The target is a VOC family protein from Gemmobacter fulvus.

Target sequence: MACLGYTCIGTNDFDHALGFYDPFFAAMGGKRLMPTPNGILYALETGAAIMVVRPYDGERATPGNGTMLAFRVAERREVAALHALALSLGGSCAGAPGPRAEWGEFAYLRDLDGNKLAIFHRPQKAA

Starting nanobody, numbered sequentially along the chain: EVQLVESGGGLVQPGGSLRLSCAASGVTGSIFGMGWFRQAPGKGREFVATHLSYKGSGRTNYADSVKGRFTISRDNAGNSVYLQMNSLRAEDTAVYYCLFIAISSSSRRRLYAYWGQGTQVTVSS

Structure prediction before any mutation:
Amino acid sequence: MACLGYTCIGTNDFDHALGFYDPFFAAMGGKRLMPTPNGILYALETGAAIMVVRPYDGERATPGNGTMLAFRVAERREVAALHALALSLGGSCAGAPGPRAEWGEFAYLRDLDGNKLAIFHRPQKAA
Amino acid sequence: EVQLVESGGGLVQPGGSLRLSCAASGVTGSIFGMGWFRQAPGKGREFVATHLSYKGSGRTNYADSVKGRFTISRDNAGNSVYLQMNSLRAEDTAVYYCLFIAISSSSRRRLYAYWGQGTQVTVSS
Repeated sequence: MACLGYTCIGTNDFDHALGFYDPFFAAMGGKRLMPTPNGILYALETGAAIMVVRPYDGERATPGNGTMLAFRVAERREVAALHALALSLGGSCAGAPGPRAEWGEFAYLRDLDGNKLAIFHRPQKAA
Repeated sequence: EVQLVESGGGLVQPGGSLRLSCAASGVTGSIFGMGWFRQAPGKGREFVATHLSYKGSGRTNYADSVKGRFTISRDNAGNSVYLQMNSLRAEDTAVYYCLFIAISSSSRRRLYAYWGQGTQVTVSS
């Protein structure tokens, strides 16, 4: 049985990326888990893991067109709060907080390297 | 219940100034930060400014369109946020919404956002 183990987010300025992701992931209950040869691995409360990394080949990191990491949060009110936190940490808005039909509350942003992120809350279905 | 009341909007000529205020009541957790968003007629909501305190330092951020013209601030008690708007332009016409971010009182201590109801700013000759 397989599951997604971790994802990577590339950066061109590691110290600035840590200044962004330390508080961003901490606000979602996440923490640094361990250093790696080219980066650092963060873990969220669910065990989901995200590595912030210098590209292995030594070339510049680029945001992948069509690639986005989406973080599901437990409460609707967390969406706009985390979006605002990311902006205050130097990120940019890629979609203001708001409803998306019946899918829930969504907000979109880019980190300091232009990587696209989403934060969302999906209402729990009745049991 | 958290309630936010914006004030200070109005009609102003291009090049003029306005100072928006937003007062929070009913906040039971610690206030983590504050901000302003706006929505112009026929457009989506857009970011204007934030002031958040994290790890002992206040950080402000501004949309590029308002940098150098707008200043976000807060009172010492932390229950009010302000937006000083100088050198106003027609494109600044919008409903301005304040945003408060509080640390939830739950054991998870998450960040929760609360929105005001908005105040109209109109920049016209």

All structures and binding effects described here come from computation, not measurement.

With Y54F, the binder is predicted to grip the target less well. In the parent, Tyr54 of CDR2 rests against target Pro23, whereas phenylalanine only grazes it, and binder Arg110 loses its salt bridge to target Glu45. The hydroxyl may help seat the ring, although it has no identified hydrogen bond to the target.

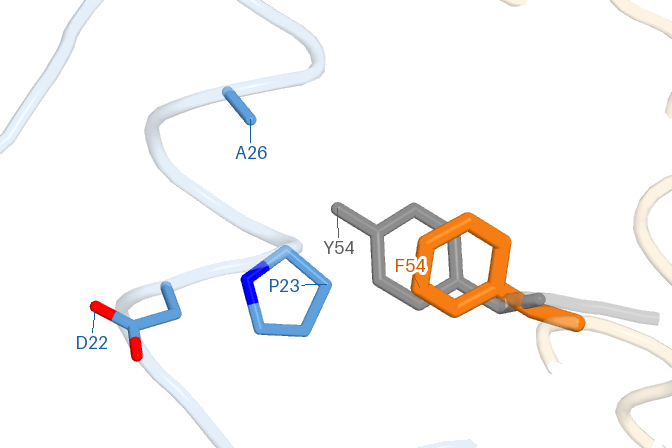
Y54F near target Asp22, Pro23 and Ala26, with the old side chain in gray, the new one in orange and target residues in blue. These views use one predicted model apiece and draw its polar contacts as dashes; the text counts only contacts that most of the models share.

According to the model, L52I likely diminishes binding. Leu52 in CDR2 lies against Leu85 and Ser88 of a target helix, while isoleucine meets Leu89 instead. The binder shifts, and its framework Asn61 loses a hydrogen bond to the backbone of target Leu87. Branching closer to the main chain may suit this surface less well.

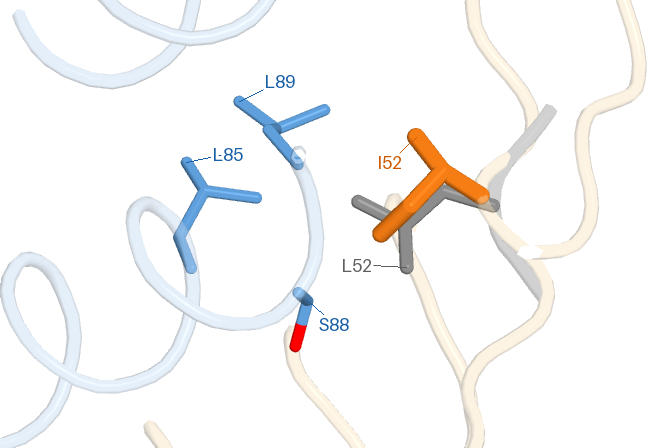
L52I with target Leu85, Ser88 and Leu89, the old binder overlaid on the new pose.

In the L99P variant, the modelled association is far weaker than in the parent. Leu99 of CDR3 only brushes target Ala84, yet its replacement leaves no reliable binding pose. So slight a contact hardly explains the loss; proline, which restricts the backbone and lacks an amide hydrogen, may distort the base of the loop.

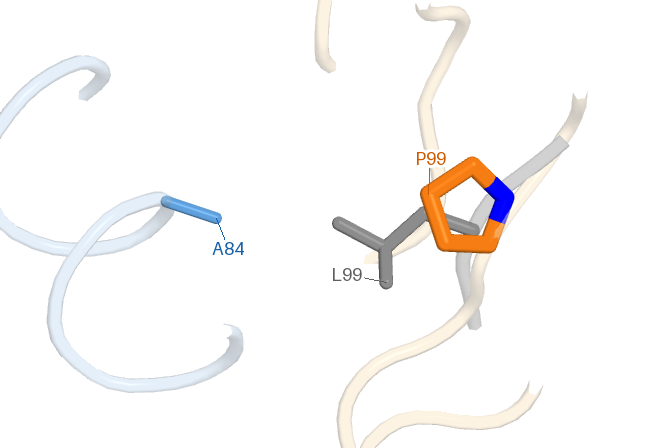
L99P near target Ala84, with the variant overlaid on the parent's pose.

The predicted affinity of L52N/A113E is much lower than the parent's, and the model cannot place the variant with confidence. Asparagine puts a polar group where Leu52 meets target Leu85. In CDR3, Ala113 fits against target Ala80 and Ala81 while its backbone hydrogen-bonds to target Arg77, probably leaving little room for glutamate. Either change could be responsible.

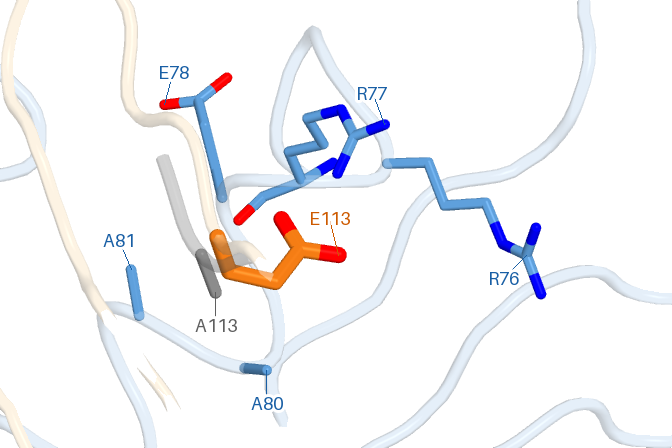
A113E with target Arg76, Arg77, Glu78, Ala80 and Ala81, the variant overlaid on the parent's pose.

In this binder, Y54L/Y114K reduces predicted binding. The parent's Tyr54 and CDR3 Tyr114 lie against target Pro23 and Arg77, respectively, and neither replacement keeps a lasting contact. Binder Arg110 also loses its bridge to target Glu45. Flat rings may cover these residues better, and lysine brings a like charge toward the target arginine, but the effects cannot be separated.

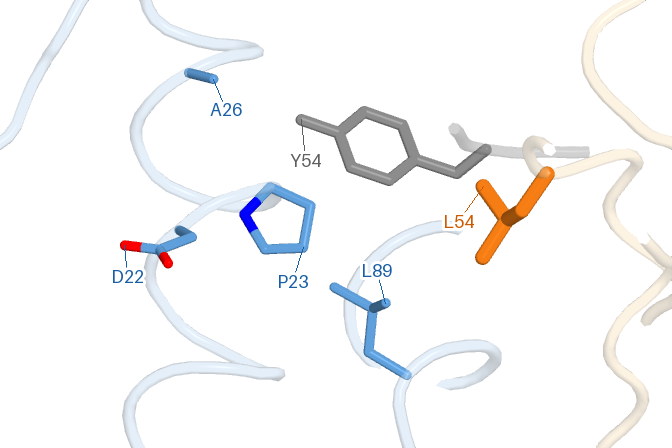
Y54L with target Asp22, Pro23, Ala26 and Leu89.

With R110F/A113K, the computed grip on the target is much poorer, and no dependable pose emerges. Arg110 in CDR3 forms salt bridges with target Glu45 and Glu78, which phenylalanine cannot do. Lysine also places a long, positive side chain in the close-fitting Ala113 site beside target Arg77. Both are plausible causes.

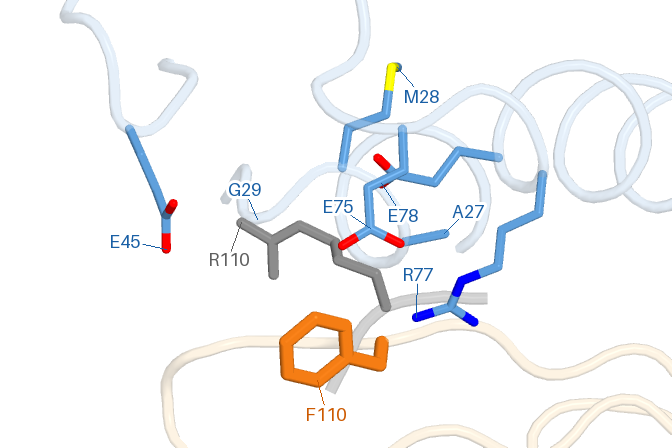
R110F with target Ala27, Met28, Gly29, Glu45, Glu75, Arg77 and Glu78.

From the model, Y54E/L99V likely diminishes binding severely. The complex no longer has a well-defined arrangement. Glutamate replaces the binder ring that covers target Pro23 with a charge, while valine shortens the side chain near target Ala84 and may alter the support for CDR3. Neither change is tested alone.

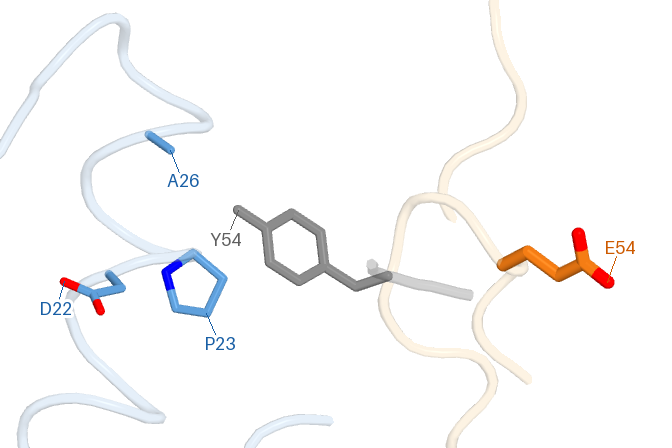
Y54E with target Asp22, Pro23 and Ala26, the variant overlaid on the parent's pose.

In the L111Y variant, predicted binding is weaker than in the parent. Leu111 of CDR3 touches both Ala27 and Leu85 on the target's helices, but tyrosine retains only Ala27. Neighboring binder Arg110 again loses its bridge to target Glu45. The polar-tipped ring may be a poorer match for this nonpolar patch.

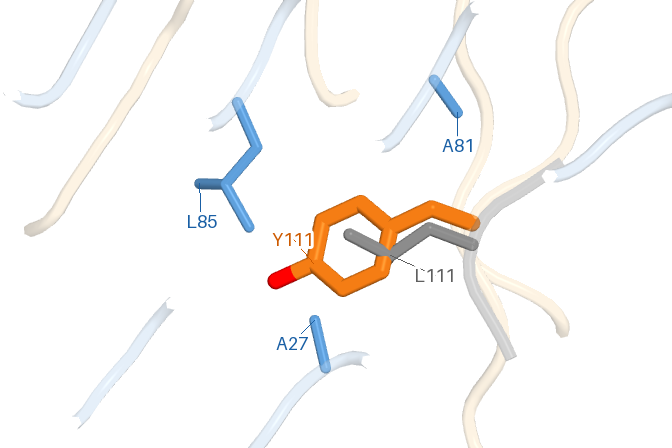
L111Y with target Ala27, Ala81 and Leu85.

The computed affinity of R110Q/Y114D falls far below that of the parent. Gln110 still touches target Glu78 but cannot form the arginine's salt bridges. Asp114 gains a salt bridge to target Arg77, yet binder Tyr112 loses contact with target Glu75 and Glu78, and binder Phe32 with target Leu85. The new charge pair apparently does not make up for these losses.

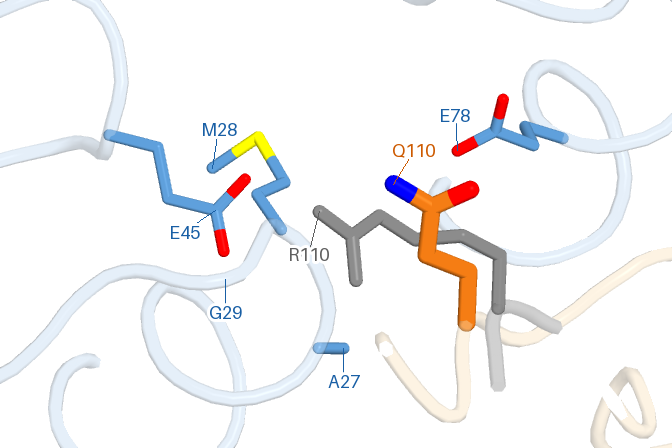
R110Q with target Ala27, Met28, Gly29, Glu45 and Glu78.

F32Y boosts predicted binding. This CDR1 position lies against target Leu85 with either ring, and the added hydroxyl finds no evident partner on the target, so the contacts do not account for the gain. The variant becomes the parent.

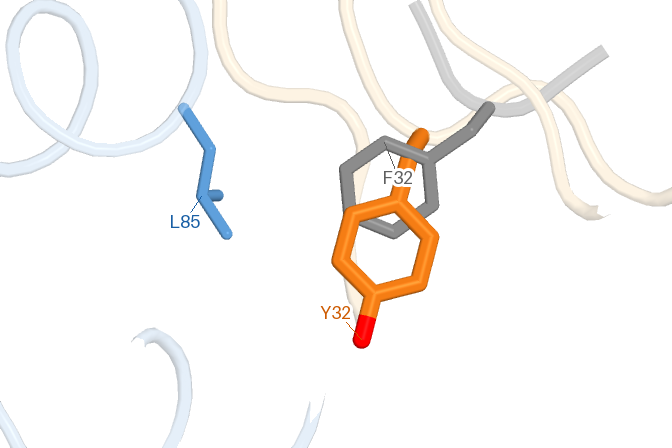
F32Y beside target Leu85.

With I103L/R109K, the binder is expected to grip the target better. Neither CDR3 position contacts the target consistently, before or after. Elsewhere, binder Ile101 gains contact with target Ala84, while binder Asn61 no longer packs against target Leu87. An indirect adjustment of the loop is possible, though neither change can be credited alone. Both are carried forward with F32Y in the new parent.

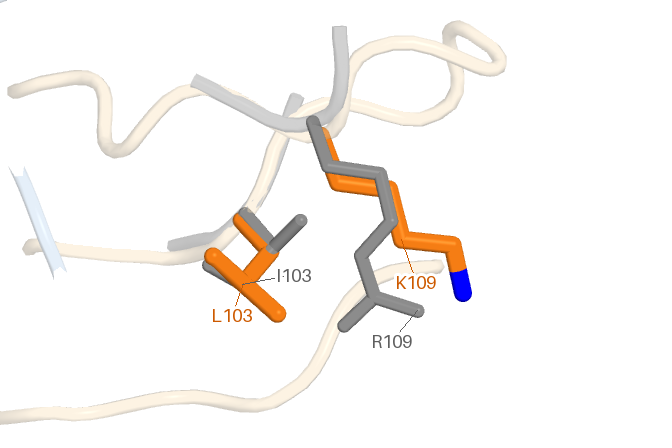
I103L/R109K, with no target residue close enough to be drawn.

The model suggests that L111R/Y112V greatly diminishes binding, leaving no trustworthy pose. In the current parent, Leu111 sits against target Ala81 and Leu85, an unpromising place for a charge. Tyr112 of CDR3 spans target Glu75, Arg77 and Glu78 and hydrogen-bonds to Glu75; valine has neither the reach nor the polar group. The loss could stem from either change or both.

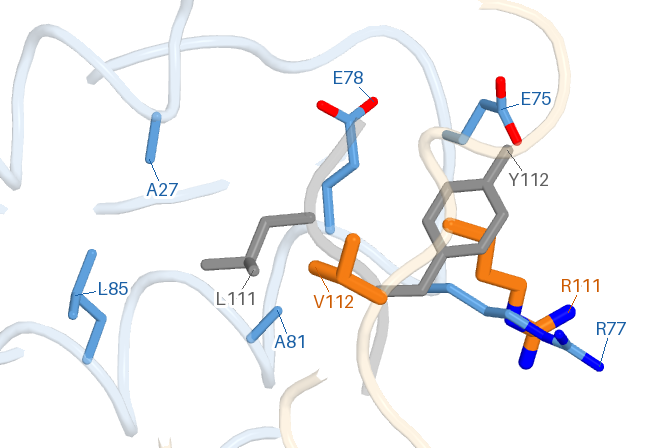
L111R/Y112V with target Ala27, Glu75, Arg77, Glu78, Ala81 and Leu85, the variant overlaid on the parent's pose.

In the L52F variant, the modelled hold on the target is weaker than in the parent. Leu52 now rests on target Ser88 and Leu89, whereas phenylalanine reaches Ala84, Leu85 and Ser88. Binder Ile101 loses target Ala84 and Leu85, and binder Thr50 loses target Ser88. The larger ring seems to take over surface that its neighbors already cover.

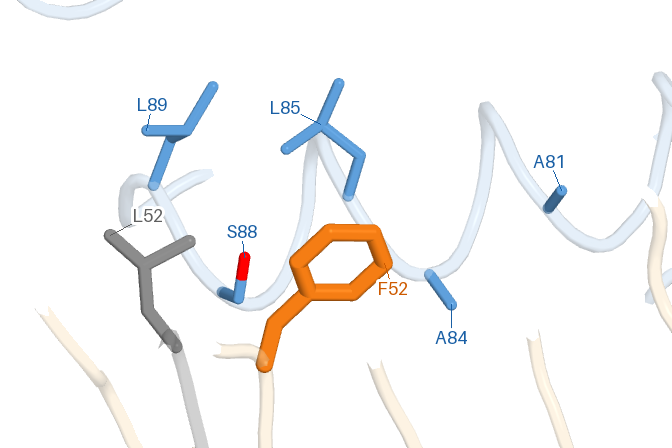
L52F with target Ala81, Ala84, Leu85, Ser88 and Leu89.

The predicted affinity of I101L/S106G is about the same as the parent's. Leucine at this CDR3 position keeps target Ala81 and Leu85 but gives up Ala84, and binder residue 106 has no lasting contact in either form. The pose shifts: binder Tyr32 meets target Pro23 and Ala27 and hydrogen-bonds to the Pro23 backbone, while framework Phe37 leaves target His83, Ala96 and Pro97. These gains and losses may cancel, and the parent is retained.

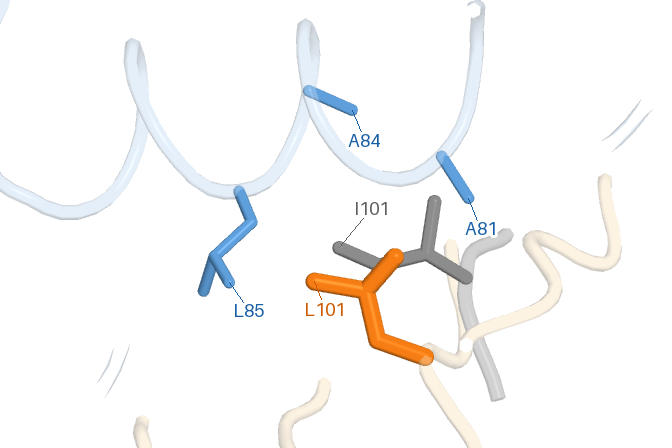
I101L with target Ala81, Ala84 and Leu85.

In this binder, L99M/Y112F sharply reduces computed binding. Met99 packs against target Ala84 more fully than leucine does. Phe112 keeps the contacts with target Glu75, Arg77 and Glu78 but lacks the hydrogen bond to Glu75. Binder Leu52 and Tyr54 also lose target Leu89 and Pro23, respectively. The missing hydroxyl may matter, but so may position 99, since every variant altered there fares much worse.

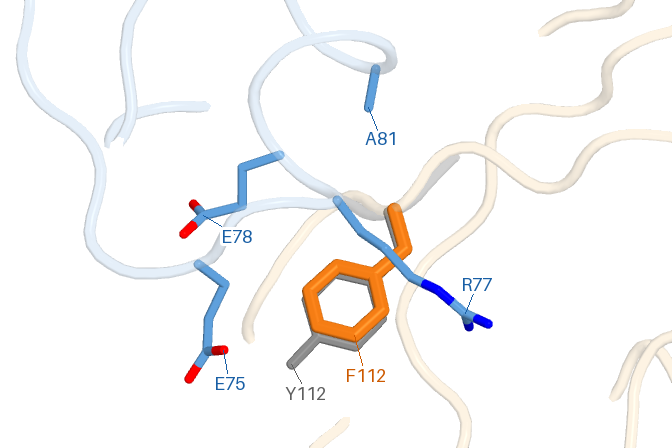
Y112F with target Glu75, Arg77, Glu78 and Ala81.

With S57K/I101L, the predicted grip is essentially unchanged. Position 57 in CDR2 makes no sustained target contact as serine or lysine, and Leu101 again keeps target Ala81 and Leu85 without Ala84. The same shift recurs, with binder Tyr32 gaining target Pro23 and Ala27 and binder Phe37 losing target His83, Ala96 and Pro97. This points to the shared I101L as its likely source. The parent is kept.

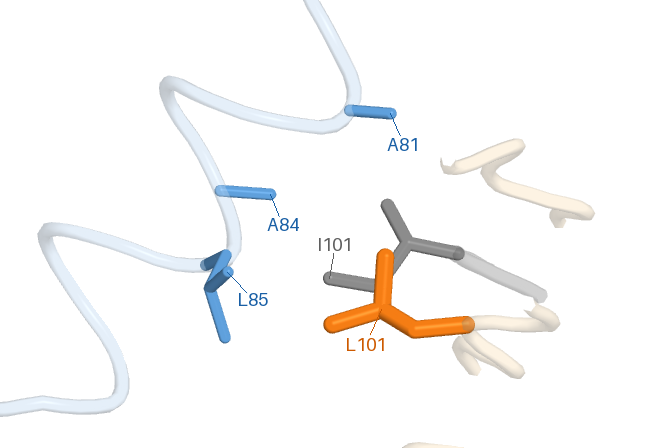
I101L beside target Ala81, Ala84 and Leu85.

Judging from the model, I101M/L111F likely has little effect on binding. Of isoleucine's target partners, Met101 keeps only Leu85. Phe111 adds target Ala27 and Leu82 to Ala81 and Leu85, along with a backbone hydrogen bond to target Glu78. The pose shifts, binder Tyr32 hydrogen-bonds to the backbone of target Pro23 and Ala27, and binder Phe37 again loses its partners. Contact appears to be redistributed without net benefit, and neither change is adopted.

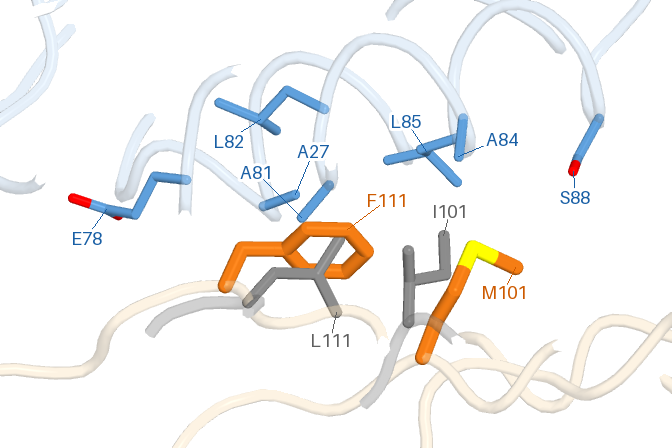
I101M/L111F with target Ala27, Glu78, Ala81, Leu82, Ala84, Leu85 and Ser88.

The best design overall is F32Y/I103L/R109K, which has a confidently modelled interface and is predicted to bind far better than the starting nanobody.

Final sequence: EVQLVESGGGLVQPGGSLRLSCAASGVTGSIYGMGWFRQAPGKGREFVATHLSYKGSGRTNYADSVKGRFTISRDNAGNSVYLQMNSLRAEDTAVYYCLFIALSSSSRKRLYAYWGQGTQVTVSS

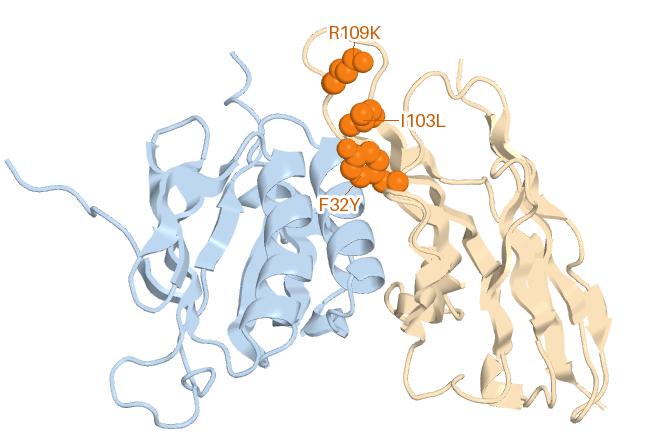
The final complex, with the target in pale blue, the binder in pale orange and side chains that differ from the start as orange spheres.

The predictions favor a binder that covers the target helix from Arg77 to Leu89 with closely fitting, largely nonpolar side chains. Binder Ile101 and Leu111 share target Ala81 and Leu85, while Leu52 covers target Ser88 and Leu89 and outperforms both isoleucine and phenylalanine. A small Ala113 fits against target Ala80 and Ala81, with its backbone bonded to target Arg77. Binder Phe37, Phe47 and Trp115 extend the nonpolar surface, and binder Arg59 and Asn61 hydrogen-bond to the target backbone at the helix's far end.

At the acidic patch formed by target Glu75 and Glu78, the predictions favor a positive Arg110 and a hydrogen-bonding aromatic Tyr112, although both are replaced only in paired changes. Tyrosine is also preferred at binder position 54, against target Pro23, and at position 32. The conservative I103L/R109K pair shows that changes away from direct contact can help as well.

The modelled results argue against replacing binder Leu99, putting tyrosine at 111, introducing charges at 54, 111, 113 or 114, or removing the charge at 110, though the evidence on charges comes entirely from paired changes. Position 101 tolerates other nonpolar side chains in the combinations tried, but new contacts bring no predicted gain when they come at the expense of existing ones.